The surface covered by the binder lay on a transcriptional repressor from Chengkuizengella and was formed by helices and adjoining loops, with charged side chains interspersed among nonpolar ones. The binder was a minibinder of 65 residues.

The target sequence was: MSSQLEHALKQLKTSGVRMTPQRHAILSFMLKTHTHPSVDDIFKALGDQFPNMSVATIYNNLKVFLEAGLVRELTFGDGASRFDANVDEHYHAICDDCGKIVDFHSPPLYQIEEIASEKTGFIVKHHRMEVHGTCQQCSEA

The starting design was: SPLTLAVARRAAEIMRRRYADKDPEITVEQREDGELVVTVNGNLMLLDADVSLEEAMEFIRVYIQ

The predicted pose of the binder on its target:
Amino acid sequence: MSSQLEHALKQLKTSGVRMTPQRHAILSFMLKTHTHPSVDDIFKALGDQFPNMSVATIYNNLKVFLEAGLVRELTFGDGASRFDANVDEHYHAICDDCGKIVDFHSPPLYQIEEIASEKTGFIVKHHRMEVHGTCQQCSEA
Amino acid sequence: SPLTLAVARRAAEIMRRRYADKDPEITVEQREDGELVVTVNGNLMLLDADVSLEEAMEFIRVYIQ
Repeated sequence: MSSQLEHALKQLKTSGVRMTPQRHAILSFMLKTHTHPSVDDIFKALGDQFPNMSVATIYNNLKVFLEAGLVRELTFGDGASRFDANVDEHYHAICDDCGKIVDFHSPPLYQIEEIASEKTGFIVKHHRMEVHGTCQQCSEA
Repeated sequence: SPLTLAVARRAAEIMRRRYADKDPEITVEQREDGELVVTVNGNLMLLDADVSLEEAMEFIRVYIQ
């Protein structure tokens, strides 16, 4: 059991979001996974529990979670969107050889926001960043 | 609400009997703030005030199997 799940459920309830068994299962999967699933990954993972659940239903539920701030959407240029329920600030390293995505934590890199504000005049609110390279396993091959 | 609690308890009773061979751990609790909490094998759910019996049973089924 996760206090993270209970917090998320309460947040949705106070926002007027009705819980369904499908929505609950998608949210629970997202909070328990240590991966960054696409819609297709979620569809495959939950297909036995919900054989009639469509990709469209999954995507619509992810949008509800995005709007509630419970998940974030990750796009890395060339693939389907992936989703991450770990909304704590952290960064990603992506292996260009095998596609492995590794989380790493760092103090927030606010200097990039300051530079962007200075160069563009924006009131900058947040940033995101990833690094690309070769993972240890691929570099040792 | 008293009605939602009764629905959740009835759903739990039905599902314990239906899936007795799986020996599911189902708890139903109403907290001091009126919130209805159901757990199934450690998976926590918060049920809406107007949940139907069929809906409550489906919530429970997902985490038995």

All structures and outcomes described here were predicted by a structural model and, though plausible, were not verified by measurement. Each variant was made from the running best, initially the starting design, and compared with it.

The first variant changed binder asparagine 43, a third-strand residue hydrogen bonded to target Lys32, to tyrosine. Once this replacement was made, the binder was predicted to grip the target more tightly. Tyr43 lay against target Ser28, and binder Tyr63 gained a hydrogen bond to the same serine. The larger ring probably covered helical surface that asparagine could not reach, and it was carried forward.

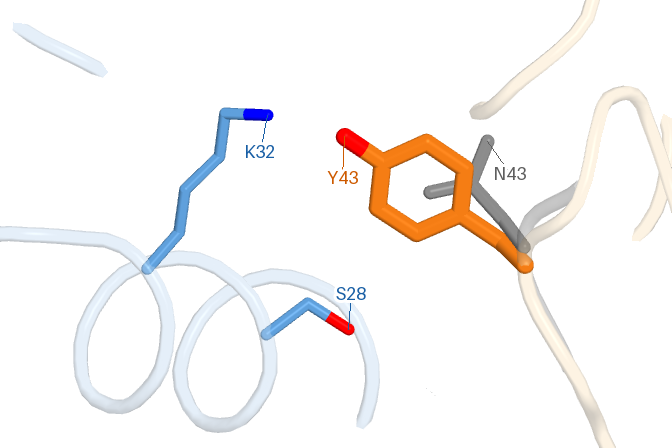
Asparagine 43 to tyrosine beside target Ser28 and Lys32, with the old side chain in gray, the new one in orange and target residues in blue. The close-ups each come from a single predicted structure, whose polar contacts are dashed; the description keeps to bonds found in a majority of the models.

The next variant combined glutamate 35 to aspartate, leucine 46 to phenylalanine, aspartate 48 to glutamate and tyrosine 63 to phenylalanine. On the target, Glu35 had paired with Lys10 and Lys13, Leu46 had touched Leu9, Asp48 had paired with Arg18, and Tyr63 had hydrogen bonded to His24 and Ser28. When these replacements were introduced, the modelled complex was far weaker, and the binder could not be placed reliably. Charges were conserved, so altered reach, added bulk or the missing hydroxyl may have been responsible.

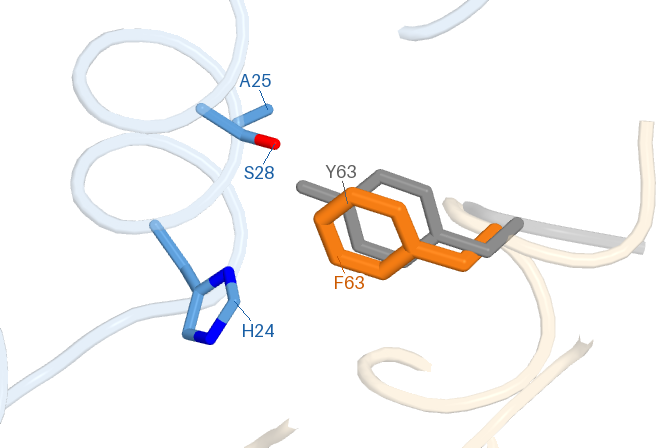
Tyrosine 63 to phenylalanine beside target His24, Ala25 and Ser28.

Glutamate 35 to lysine was then joined with methionine 45 to phenylalanine, aspartate 48 to arginine and glutamate 58 to glutamine. Binder Glu35 and Asp48 had formed the salt bridges just described, while Met45 had rested on target His24 and Glu58 on target Pro21. Following these replacements, the target was expected to be bound far worse than by the running best. No dependable arrangement emerged. Turning positive charges toward basic target residues plausibly caused repulsion, although no single replacement could be blamed.

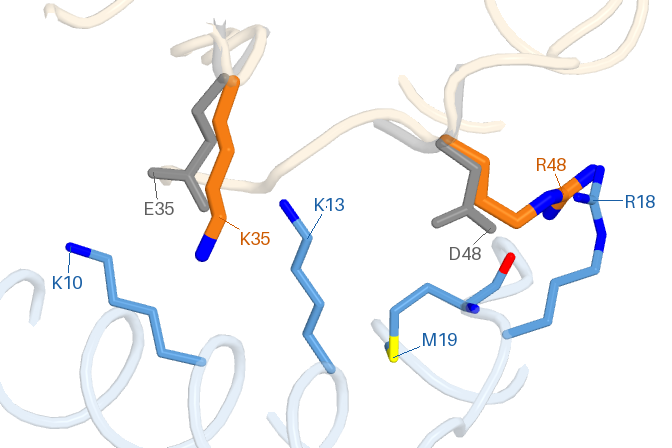
Glutamate 35 to lysine and aspartate 48 to arginine, laid onto the earlier design's pose, with target Lys10, Lys13, Arg18 and Met19.

Another variant changed only glutamate 35 to alanine. This second-strand residue had bridged target Lys10 and Lys13 while lying near the like charge of target Glu6. The prediction was that the replacement greatly weakened binding. The binder's position became uncertain, suggesting that attraction to the lysines had outweighed any repulsion from Glu6.

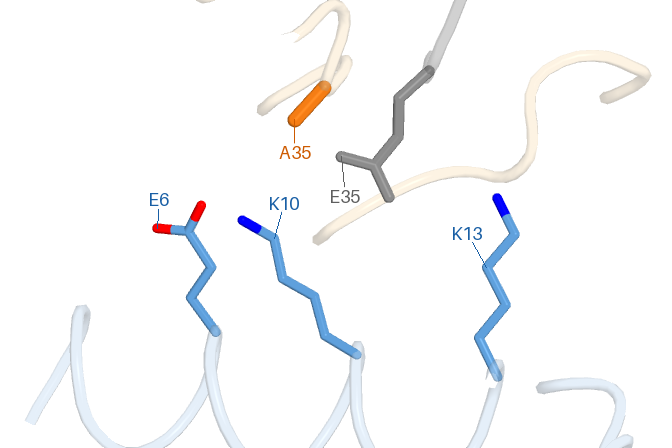
Glutamate 35 to alanine beside target Glu6, Lys10 and Lys13.

In a binder loop, valine 51, which only grazed target Arg18, was changed to tyrosine. Computed affinity increased relative to the running best. Tyr51 packed against Arg18 and hydrogen bonded to the backbone of target Met19, while binder Asp50 gained a backbone hydrogen bond to Arg18. These gains apparently outweighed the loss of the salt bridges from binder Asp48 and Asp50 to Arg18, and of contact between binder Glu55 and target Pro21. Tyr51 joined Tyr43 in the running best.

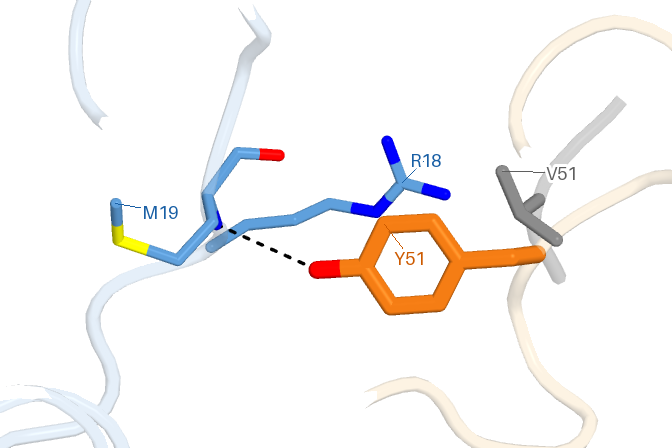
Valine 51 to tyrosine beside target Arg18 and Met19.

On the third strand, leucine 46, which lay against target Leu9 and Lys10, was changed to valine. The binder bearing this replacement was predicted to underperform the running best by a wide margin, and it had no well-defined placement. Valine is also nonpolar, but it is shorter and probably could not span the distance to the target helix.

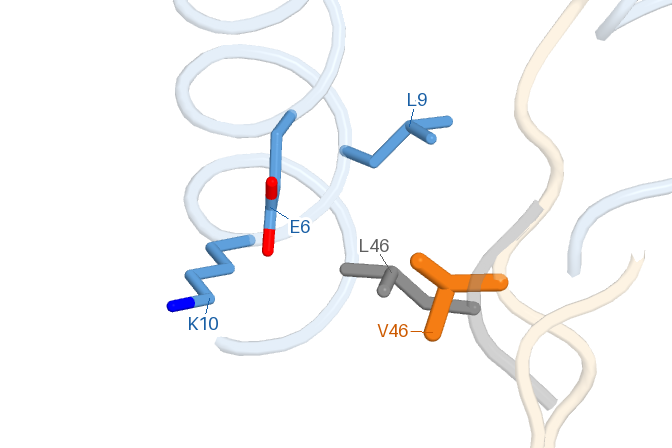
Leucine 46 to valine beside target Glu6, Leu9 and Lys10.

A further variant carried glutamate 35 to lysine, tyrosine 43 to leucine, aspartate 48 to glutamine and phenylalanine 59 to leucine. Glu35 had paired with target Lys10, Tyr43 had engaged target Ser28 and Lys32, Asp48 had brushed target Lys13, and Phe59 had covered target Met19, Thr20, Pro21 and His24. Once these replacements were made, the binder was expected to hold the target far more loosely. No trustworthy complex was obtained, and the charge reversal could not be separated from the loss of the aromatic rings.

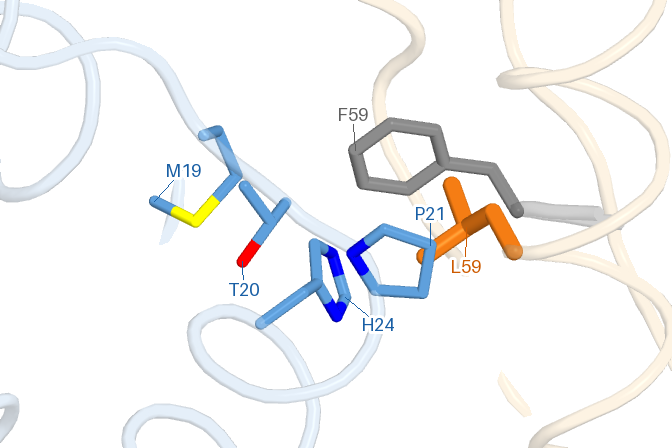
Phenylalanine 59 to leucine beside target Met19, Thr20, Pro21 and His24.

Tyrosine 51 to isoleucine replaced the ring that met target Arg18 and the backbone of Met19. When it was introduced, the predicted complex was weaker. Ile51 made no lasting contact with the target, and binder Asp50 lost its backbone hydrogen bond to Arg18. Like the original valine, isoleucine branches close to the backbone and seemed poorly shaped to reach this target loop.

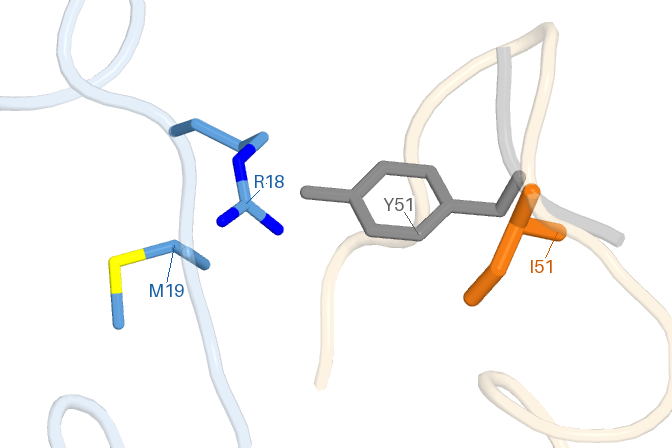
Tyrosine 51 to isoleucine beside target Arg18 and Met19.

The same tyrosine 51, with its contacts to target Arg18 and Met19, was next changed to glutamate. Following this replacement, the target was predicted to be bound worse than by the running best. Glu51 only skimmed Met19, and binder Asp50 traded its backbone hydrogen bond to Arg18 for a salt bridge. An additional negative charge near the arginine was apparently no substitute for the ring's contacts.

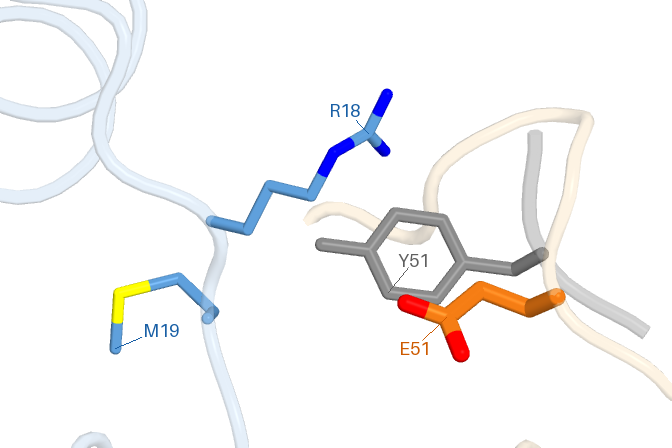
Tyrosine 51 to glutamate beside target Arg18 and Met19.

On the first strand, arginine 31, which paired with target Glu6 and lay near the like charge of target Lys10, was changed to threonine. The expectation from modelling was that this weakened binding severely. Thr31 kept no stable contact with the target, and the salt bridge from binder Glu35 to Lys10 also disappeared. The neighbouring charge pairs may therefore have supported one another.

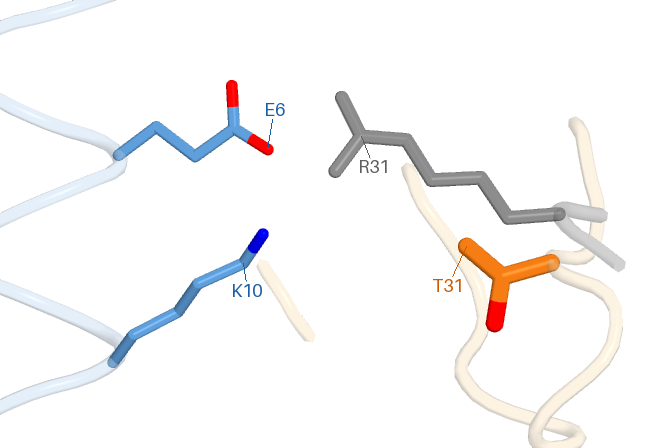
Arginine 31 to threonine beside target Glu6 and Lys10.

Phenylalanine 59 to leucine was then made alone. From the binder's second helix, the ring had pressed against target Met19, Thr20, Pro21 and His24. Computed affinity fell sharply relative to the running best, and no binding geometry could be assigned with confidence. Leucine probably lacked the breadth to cover this junction of loop and helix. This replacement could thus have sufficed to undermine the earlier combination that contained it.

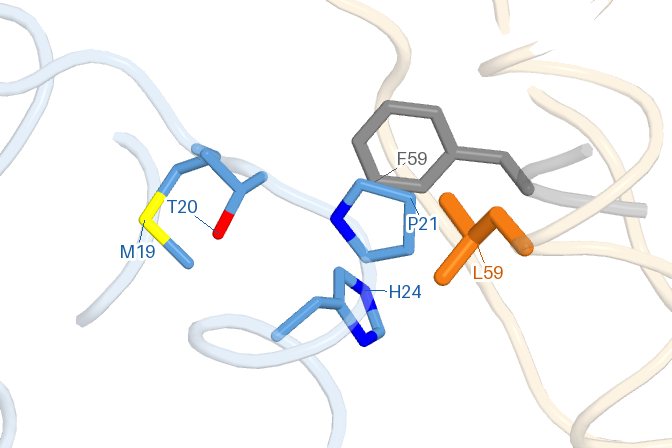
Phenylalanine 59 to leucine, shown with target Met19, Thr20, Pro21 and His24.

Tyrosine 51 to leucine again replaced the side chain lying on target Arg18 and bonded to the Met19 backbone. The binder bearing it was predicted to perform about like the running best, which was retained. Leu51 scarcely reached Arg18, and the contacts from binder Glu55 and the Asp50 backbone bond to Arg18 were lost, as was the packing of binder Phe59 on target His24. However, binder Asp48 and Asp50 regained salt bridges to Arg18, and binder Gly42 formed a backbone hydrogen bond to target Ser2. This rearrangement may have supplied compensation that isoleucine and glutamate did not.

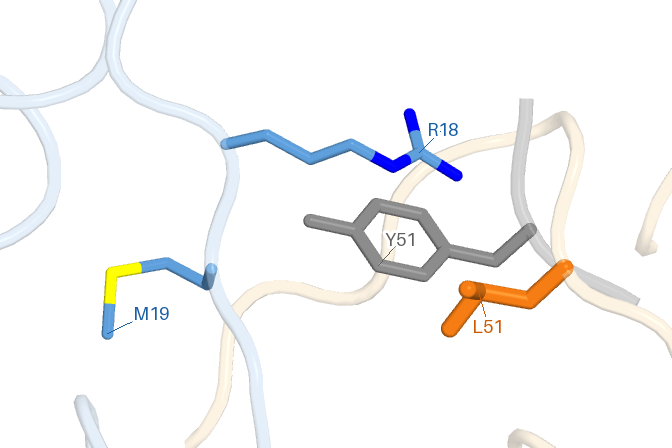
Tyrosine 51 to leucine beside target Arg18 and Met19.

In the second helix, glutamate 58, which rested on target Pro21, was changed to alanine. Once this was done, the modelled binder gripped the target more tightly than the running best. Ala58 made only marginal contact with Pro21, so the contacts did not explain the gain. Alanine favors helices and may have avoided the cost of holding a charge against a nonpolar ring. It was carried forward.

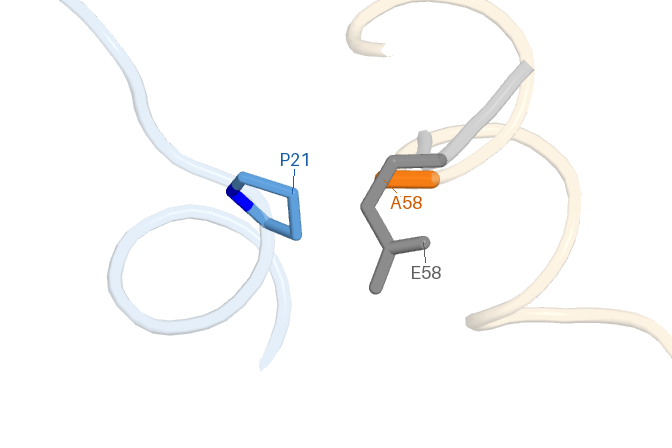
Glutamate 58 to alanine beside target Pro21.

Tyrosine 43, by now packed on target Ser28 and hydrogen bonded to target Lys32, was returned to asparagine. When this replacement was introduced, the computed complex was far weaker. Asn43 kept the bond to Lys32, and binder Asp48 gained a salt bridge to target Lys13, but binder Tyr63 lost its hydrogen bonds to Ser28 and the target His24 backbone. The ring at position 43 thus appeared to help position Tyr63 as well as making contacts of its own.

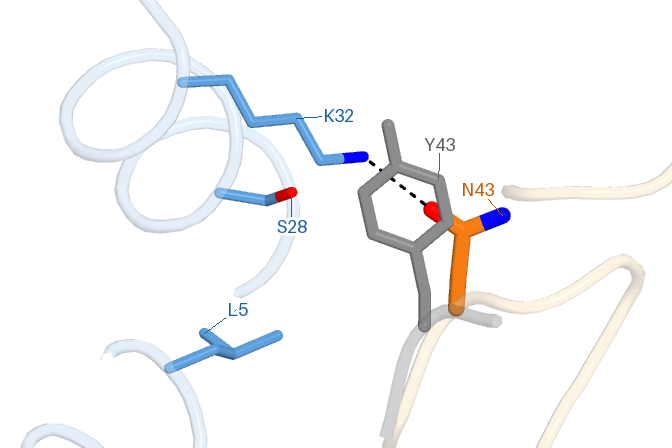
Tyrosine 43 to asparagine beside target Leu5, Ser28 and Lys32.

Serine 1 to glycine, proline 2 to asparagine, valine 7 to leucine and leucine 44 to valine were made together. Only Leu44, on the third strand, had consistently touched the target, packing on Glu6 and forming a backbone hydrogen bond to His24. Following these replacements, the target was predicted to be bound better than by the running best, and all were kept. Val44 preserved those contacts and also met target Leu5, while the other positions still made no sustained contact. Valine suits a strand and may have fitted more closely, but its contribution was not isolated.

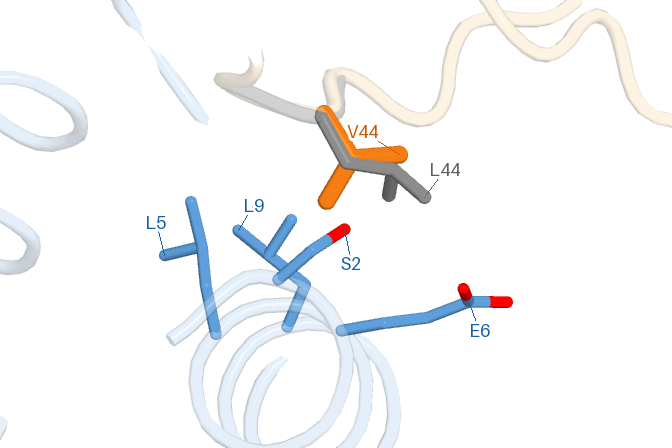
Leucine 44 to valine beside target Ser2, Leu5, Glu6 and Leu9.

Another variant combined glutamate 35 to tyrosine, tyrosine 43 to glutamine, phenylalanine 59 to glutamine and valine 62 to alanine. Glu35 had paired with target Lys13, Tyr43 had touched target Leu5, Ser28 and Lys32, Phe59 had covered the patch around target Pro21, and Val62 had met that proline and target Gln49. The prediction was that binding weakened greatly. The binder could not be positioned with confidence, probably because a salt bridge and much nonpolar packing were removed at once.

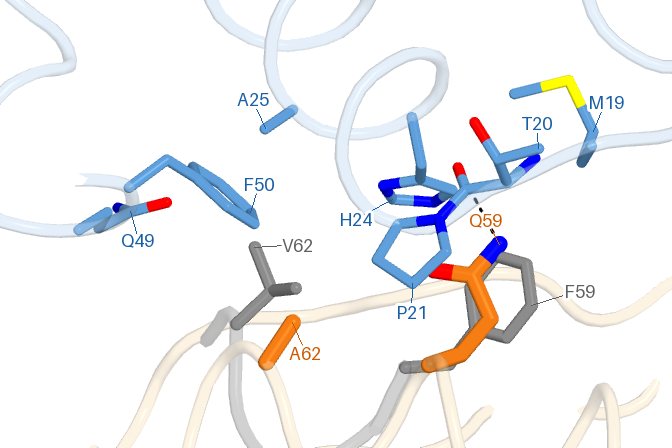
Phenylalanine 59 to glutamine and valine 62 to alanine, with target residues including Met19, Pro21, His24, Gln49 and Phe50.

The best design overall carried Gly1, Asn2, Leu7, Tyr43, Val44, Tyr51 and Ala58. Its interface was modelled with confidence, and it was predicted to bind far better than the starting design.

Its sequence was: GNLTLALARRAAEIMRRRYADKDPEITVEQREDGELVVTVNGYVMLLDADYSLEEAMAFIRVYIQ

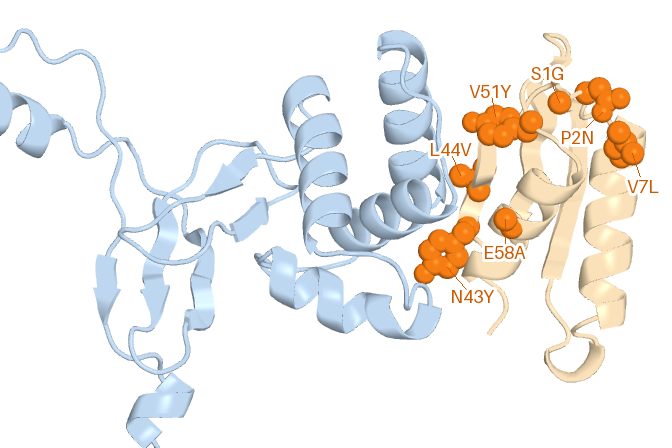
The whole final complex, with the target in pale blue, the binder in pale orange and side chains that differ from the start as orange spheres.

Taken together, the predictions favored a binder that met this target with aromatic packing and complementary charges. Binder Phe59 covered the patch around target Pro21, while Tyr43 and Tyr63 together engaged the helix bearing target His24, Ser28 and Lys32. Against the target's first helix, the favored binder residues were arginine at position 31 for Glu6, glutamate at 35 for Lys10 or Lys13, and a nonpolar side chain with the reach of leucine at 46 for Leu9. Tyrosine or leucine suited position 51 near target Arg18, alanine was preferred to glutamate at 58, and valine at 44 was favored as part of a combination. The predictions argued against smaller side chains at 43, 46 and 59, against removing the charges at 31 and 35, and against valine, isoleucine or glutamate at 51.